Fitting a minibinder to a carboxymuconolactone decarboxylase family protein

How can one small protein cover greasy methionine, leucine and phenylalanine side chains while also satisfying the glutamines, histidines and arginines beside them? A largely helical site on a carboxymuconolactone decarboxylase family protein poses this problem to a 69-residue minibinder. All structures and outcomes here are computed rather than measured, with each effect reflecting how a predicted interface is rated.

Target sequence: MELSRVEKGRQIMYDMMGEYGNAALNQIAAMDEGFAELLIGFFGDIYGRTGLDKKQKALVTLTTLITQGAHAQLRLHTHTALRAGLTEREIMETVIQCIPYVGFPSATNALHVIRETLDREKN

Starting binder: SRLAERFKENGGTMTQELFKDLVREGAELARADGLPVDEDFKHARAFIPSVLFPDDKAVQDIFDFADQL

Backbone model:
Amino acid sequence: MELSRVEKGRQIMYDMMGEYGNAALNQIAAMDEGFAELLIGFFGDIYGRTGLDKKQKALVTLTTLITQGAHAQLRLHTHTALRAGLTEREIMETVIQCIPYVGFPSATNALHVIRETLDREKN
Amino acid sequence: SRLAERFKENGGTMTQELFKDLVREGAELARADGLPVDEDFKHARAFIPSVLFPDDKAVQDIFDFADQL
């Protein structure tokens, strides 16, 4: 039997956020089931696409956030990138590859955010 | 629940303050189960508001809040 849209979305979000994410979704569902289902469906519909694998999606996400200078989301998605299977070296190489297009100052700011996040993950 | 009542009173709108209360509740539940309020916890709790709130500053505010728990 094929999984429903909501069931697929729940599995995708569990893969991305683990048990803490499942707990957060359960709290939201207890607050309002319909709101939780819209959120789950949104993530499942995008992250469930197979044209790029999860590591490739993470590279697109990191590149986008580095370019925007969205540093809080960069902290968040450095963690997401690690969960997707990118290594610390691959994440650093992503910043380096951005330099020709965002410049050294923007790349350096992104690097500080990423290194702080990697240091938090080790402690 | 009290959070469900507040959500309804907000007209079915998730506000940043309501979400912080969900985060606080989540941290209390984790600790009651002997689980750490660590970077995995914070990641999971910042991920949802990153799509609900249009401003990177709103996501930073959630991290600042969670970092104090």
């Amino acid at each position: 039997m094929e999984l429903s849209r909501v069931e697929k979305g729940r599995q995708i979000m569990y893969d991305m956020m683990g048990e803490y994410g499942n707990a957060a979704l359960n709290q939201i569902a207890a607050m309002d089931e319909g709101f939780a289902e819209l959120l789950i469906g949104f993530f499942g519909d995008i992250y469930g696409r197979t044209g790029l694998d999860k590591k490739q999606k993470a590279l697109v996400t990191l590149t986008t956030l580095i370019t925007q200078g969205a540093h809080a989301q960069l902290r968040l998605h450095t963690h997401t990138a690690l969960r997707a299977g990118l290594t610390e070296r691959e994440i650093m190489e992503t910043v380096i590859q951005c330099i020709p297009y965002v410049g050294f100052p923007s790349a350096t700011n992104a690097l500080h955010v990423i290194r702080e996040t990697l240091d938090r993950e080790k402690n | 629940s009290r959070l469900a009542e507040r959500f309804k009173e907000n007209g079915g709108t998730m506000t940043q303050e309501l979400f912080k209360d969900l985060v606080r509740e989540g941290a209390e539940l984790a600790r009651a189960d002997g689980l750490p309020v660590d970077e995995d916890f914070k990641h999971a709790r910042a991920f949802i508001p990153s799509v609900l709130f249009p401003d990177d500053k709103a996501v930073q505010d959630i991290f600042d809040f969670a970092d104090q728990l």

Each candidate adds mutations to the template, the best design so far. Mutated positions always belong to the binder, which has four helices.

Candidate 1 changes E to N at position 39, S to L at position 50 and L to W at position 52, and comes out far behind in the prediction. In the template, these helix 3 residues respectively form a salt bridge with target R75, rest on Q73 and touch F35. Lost charge or added bulk could be responsible, but the candidate cannot be placed reliably on the target.

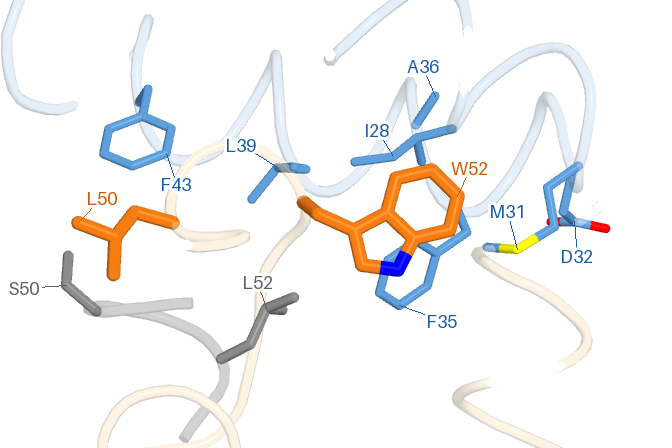
S to L at position 50 and L to W at position 52, overlaid on the template's pose near target M31, F35 and L39, with old side chains gray, new ones orange and target residues blue. Here and below, any dashes link polar atoms that lie close in one sampled model; a bond that most other predictions lack is treated as absent in the text.

Candidate 2, with R to E at position 45, I to A at position 48 and D to H at position 67, is predicted to impair binding severely. The original residues supply a hydrogen bond to target Q27, nonpolar contact with I28 and L39, and a salt bridge to R75. No trustworthy complex emerges, and the three effects cannot be separated.

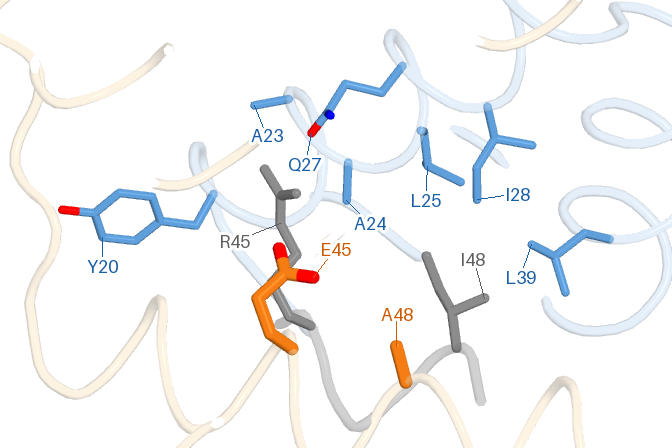
R to E at position 45 and I to A at position 48, overlaid on the template's pose beside target Q27, I28 and L39.

A to G at position 30 alone puts candidate 3 far behind in the prediction, with its placement uncertain. The alanine only grazes target Y20, so contacts explain little. Glycine's flexibility may destabilize helix 2.

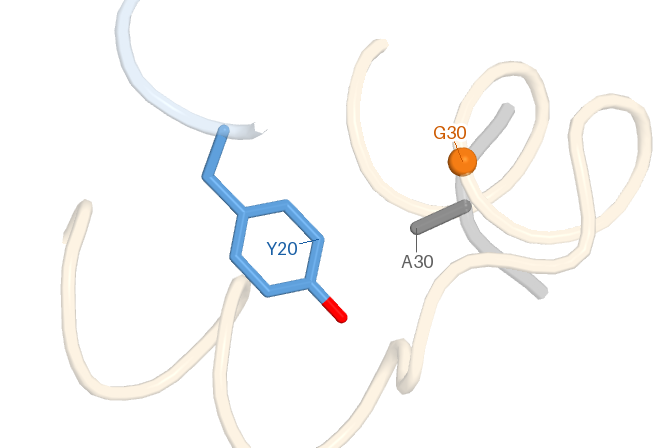
A to G at position 30, overlaid on the template's pose near target Y20.

Candidate 4 combines E to R at position 25, G to L at position 26 and L to R at position 52, and predicted binding suffers greatly. Binder E25 had hydrogen bonded to target Q27, G26 had brushed it, and L52 had met target F35. Burying a charge beside that ring is plausibly costly, though there is no dependable model to check.

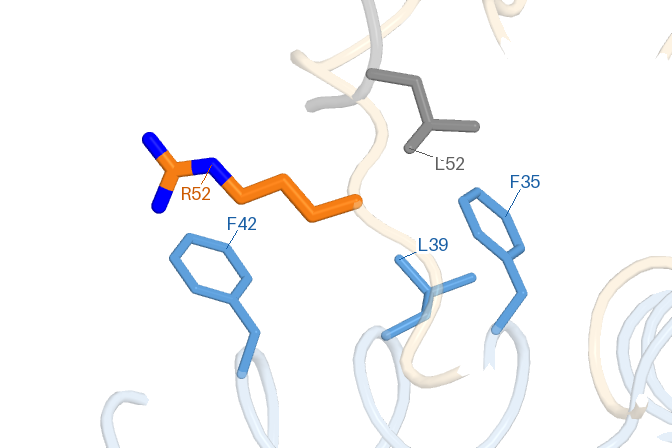
L to R at position 52, overlaid on the template's pose by target F35, L39 and F42.

Candidate 5, H to L at position 43, comes out about level in the prediction. Leucine keeps histidine's packing against target L76 and H79 but gives up hydrogen bonds to H79 and T80, suggesting that those bonds are dispensable. The starting design remains the template.

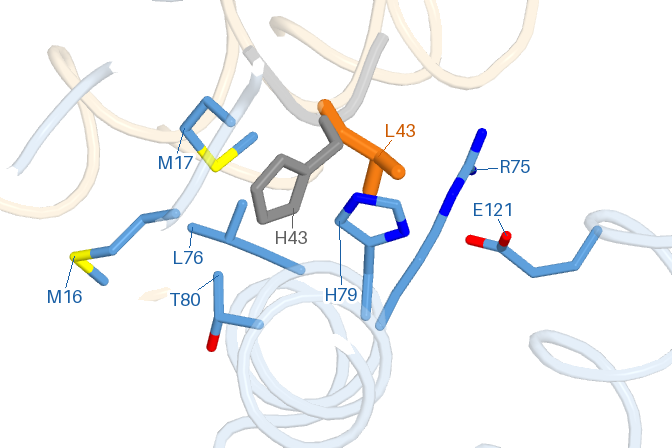
H to L at position 43, with target L76, H79 and T80.

In candidate 6, R to Y at position 45 is predicted to improve binding, and it enters the template. Like arginine, tyrosine touches target A24 and hydrogen bonds to Q27, but it also lies against Q27. Binder L22 and L29 now pack there too, and L3 reaches target M31. The ring may help helices 2 and 3 settle around the glutamine.

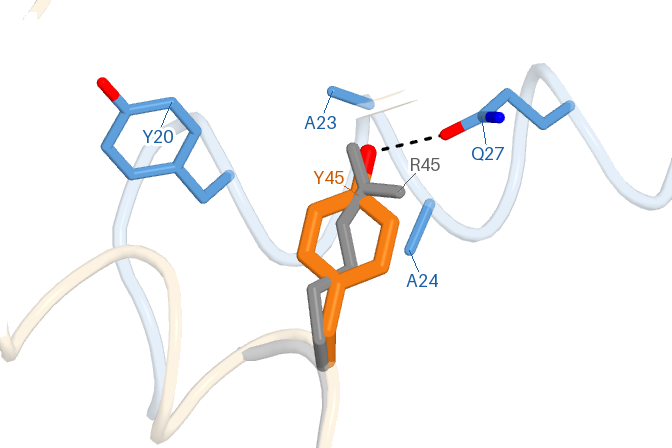
R to Y at position 45, with target A24 and Q27.

Candidate 7 carries L to K at position 35, H to V at position 43 and D to E at position 67, and comes out ahead in the prediction. Where leucine only skimmed target Y20, lysine leans on it and forms a salt bridge with E19. Valine retains contact with target L76 and H79, while glutamate preserves the bridge to R75. Binder E39 also gains a hydrogen bond to target H79. The added charge pair is a plausible but unisolated cause. All three mutations are kept.

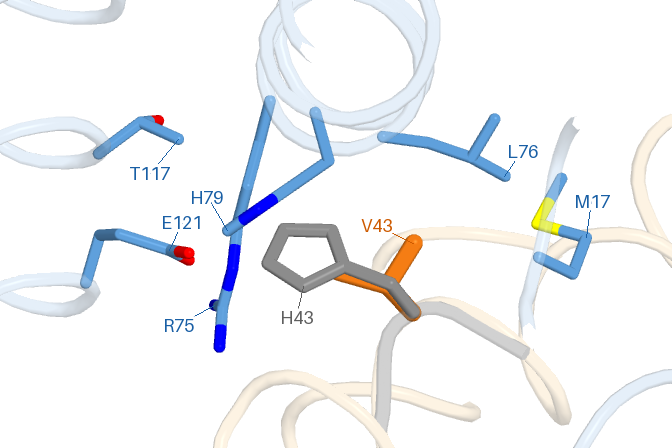
H to V at position 43, with target M17, L76 and H79.

R to K at position 6 leaves candidate 8 essentially tied in the prediction. Neither residue engages the target consistently, and the template stands.

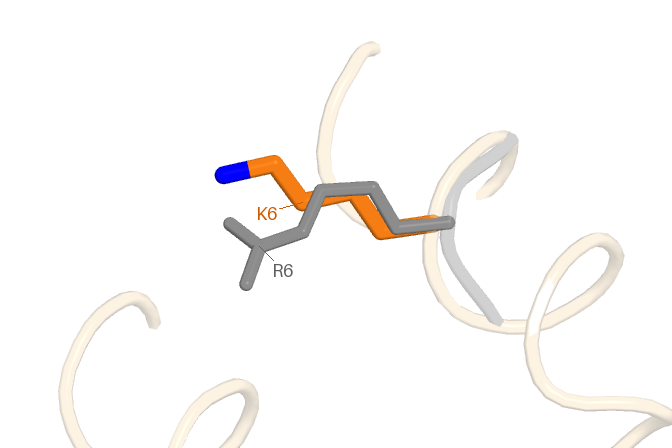
R to K at position 6, with no target residue near enough to draw.

Candidate 9 changes Y to L at position 45 and falls far behind in the prediction, with no reliable bound arrangement. Leucine cannot reproduce the hydrogen bond that both tyrosine and arginine make to target Q27. Nonpolar bulk alone therefore seems insufficient here.

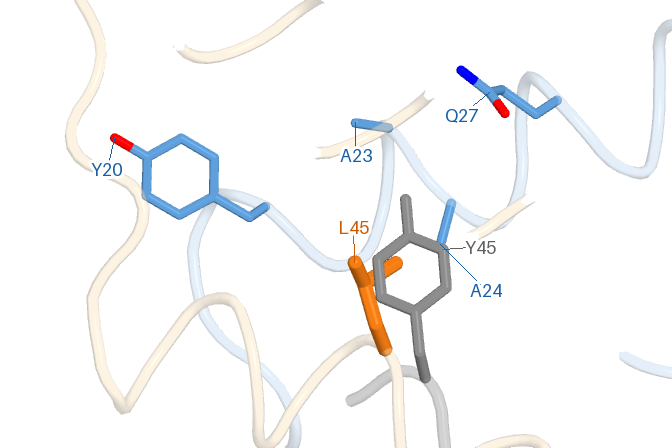
Y to L at position 45, with target A24 and Q27.

Candidate 10, with E to K at position 25, P to A at position 36 and F to L at position 41, is predicted to impair binding. Lysine touches target Q27 without glutamate's hydrogen bond, and alanine loses proline's backbone hydrogen bond to Y20. Leucine still meets Y20. The missing polar links may explain the decline.

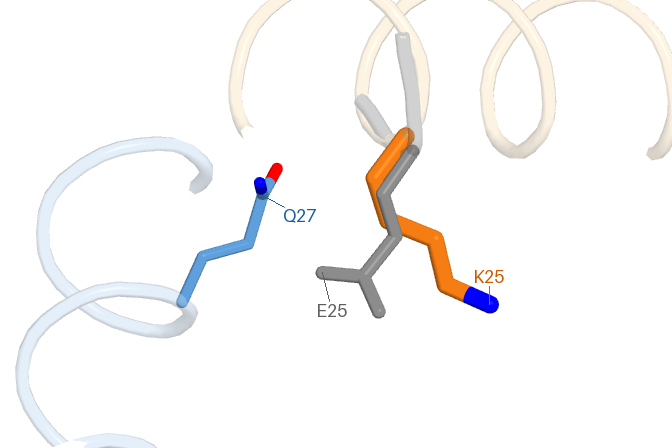
E to K at position 25, with target Q27.

Candidate 11 brings N to L at position 10, E to D at position 17 and L to Q at position 69, and predicted binding hardly changes. None of these positions holds a lasting target contact before or after, and the mutations are dropped.

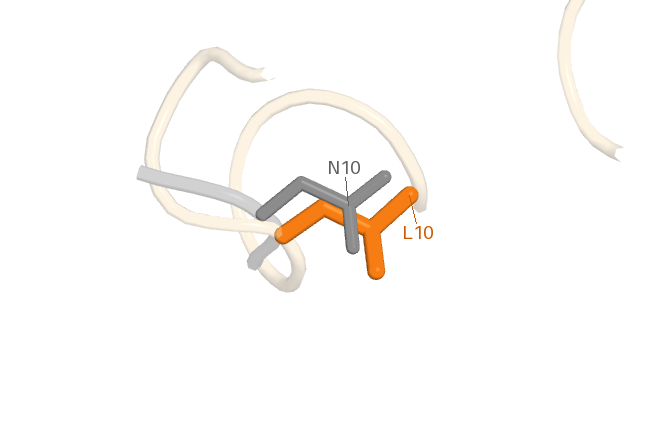
N to L at position 10, with no target residue near enough to draw.

With F to G at position 7, D to A at position 38 and F to S at position 41, candidate 12 lands far behind in the prediction. Binder F7 had covered target M31, D32 and F35, while F41 lay on Y20, which D38 scarcely reached. Removing both rings probably strips away important packing, although the new complex is too uncertain to read.

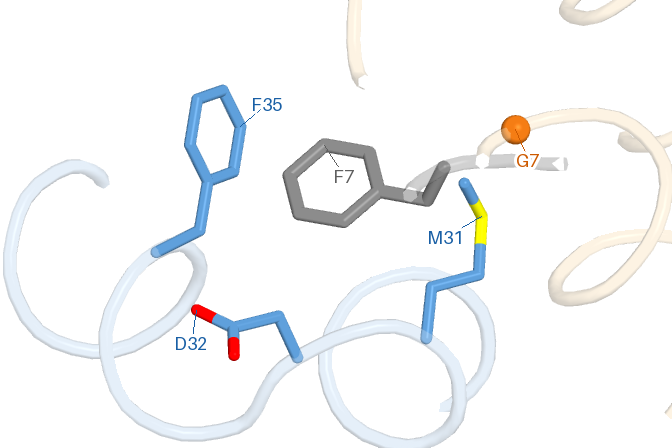
F to G at position 7, with target M31, D32 and F35.

Candidate 13 changes P to F at position 49, F to N at position 53 and F to V at position 65, and is predicted to improve binding. None of these residues, old or new, contacts the target steadily. Nearby, binder I48 shifts from target I28 to M13 and L25, and binder P54 gains a backbone hydrogen bond to Q73. Removing a proline might relax helix 3, but no mutation can be credited individually. All three join the template.

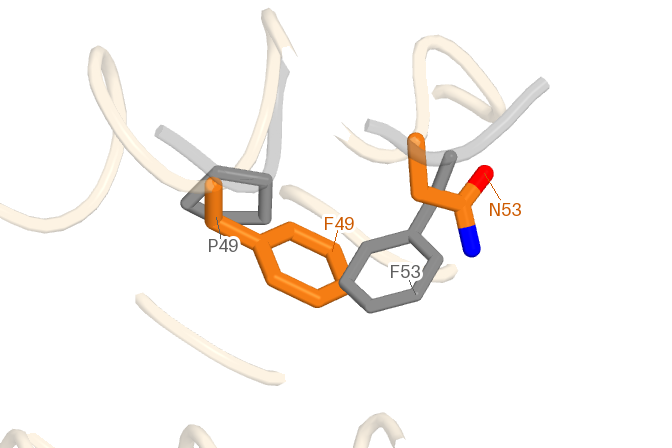
P to F at position 49 and F to N at position 53, with no target residue near enough to draw.

Candidate 14 has F to H at position 19, D to L at position 56 and E to G at position 67, and trails far behind in the prediction. Binder D56 had hydrogen bonded to the backbone of target H71, A72 and Q73, as a carboxylate often does at the start of a helix. Leucine merely rests on A70 and Q73. Glycine forfeits the bridge to target R75, while position 19 still has no regular partner. Either polar loss could matter.

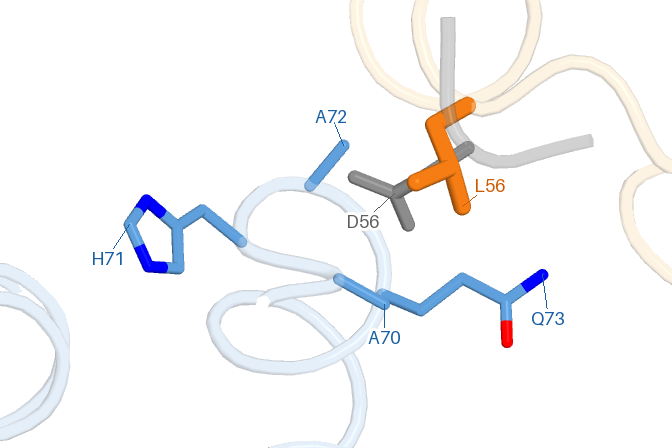
D to L at position 56, with target A70, H71, A72 and Q73.

In candidate 15, L to M at position 3, F to Q at position 19 and F to N at position 47 are together predicted to impair binding. Methionine keeps the contact with target M31, and position 19 stays disengaged. Binder F47 had nestled among target M13, M17, F43, L76 and H77, whereas asparagine reaches only M17 and L76. It likely underfills this mostly nonpolar pocket.

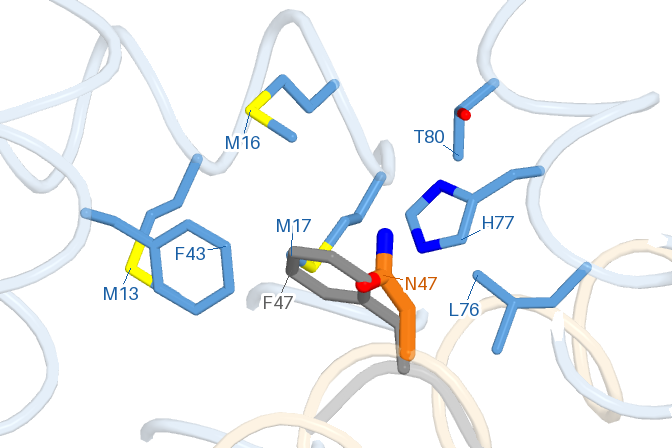
F to N at position 47, with target M13, M17, F43, L76 and H77.

Candidate 16 combines L to Y at position 18, P to V at position 54 and E to Q at position 67, and comes out far behind in the prediction. Tyrosine still touches target M31, and valine keeps the backbone bond to Q73. Neutral glutamine, however, lets go of target R75, and binder F7 slips off D32 and F35. Both losses may contribute.

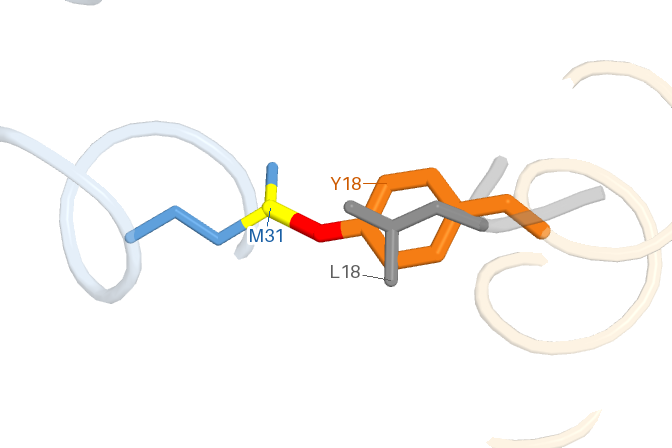
L to Y at position 18, with target M31.

Candidate 17, with F to L at position 7, G to A at position 26 and K to E at position 35, comes out behind in the prediction. Leucine retains target M31 but misses D32 and F35, and alanine, like glycine, only brushes Q27. Reversing the charge at position 35 removes the bridge to target E19. Reduced coverage and lost attraction are both plausible causes.

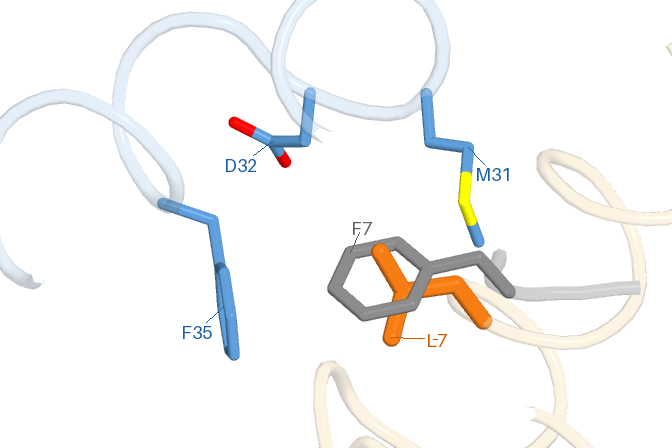
F to L at position 7, with target M31, D32 and F35.

The best design overall is candidate 13, far ahead of the start in the prediction. Its new residues are K35, V43, Y45, F49, N53, V65 and E67.

Final binder: SRLAERFKENGGTMTQELFKDLVREGAELARADGKPVDEDFKVAYAFIFSVLNPDDKAVQDIFDVAEQL

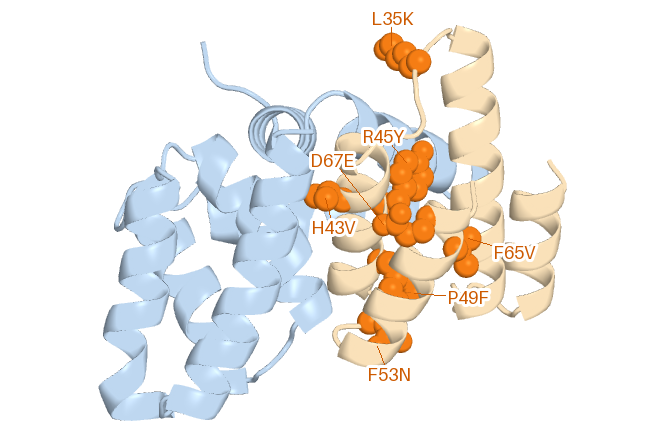
The final complex, with the target pale blue, the binder pale orange and side chains that differ from the start as orange spheres.

For this target, the predictions favor a nonpolar face on helix 3, with an aromatic ring at position 47 and aliphatic residues at 48, 51 and 52, plus phenylalanine at 7 over target M31 and F35. Position 43 tolerates a nonpolar side chain. Around this core they favor matched polar partners: tyrosine at 45 and glutamate at 25 for target Q27, lysine at 35 for E19, aspartate at 56 for the backbone of H71 through Q73, and acids at 39 and 67 for R75. They disfavor glycine at 30 and leucine at 45, each tested alone. Less certainly, because the mutations come in groups, they also disfavor shrinking the contacting rings, placing charge or extra bulk at 52, and neutralizing the acids that face R75.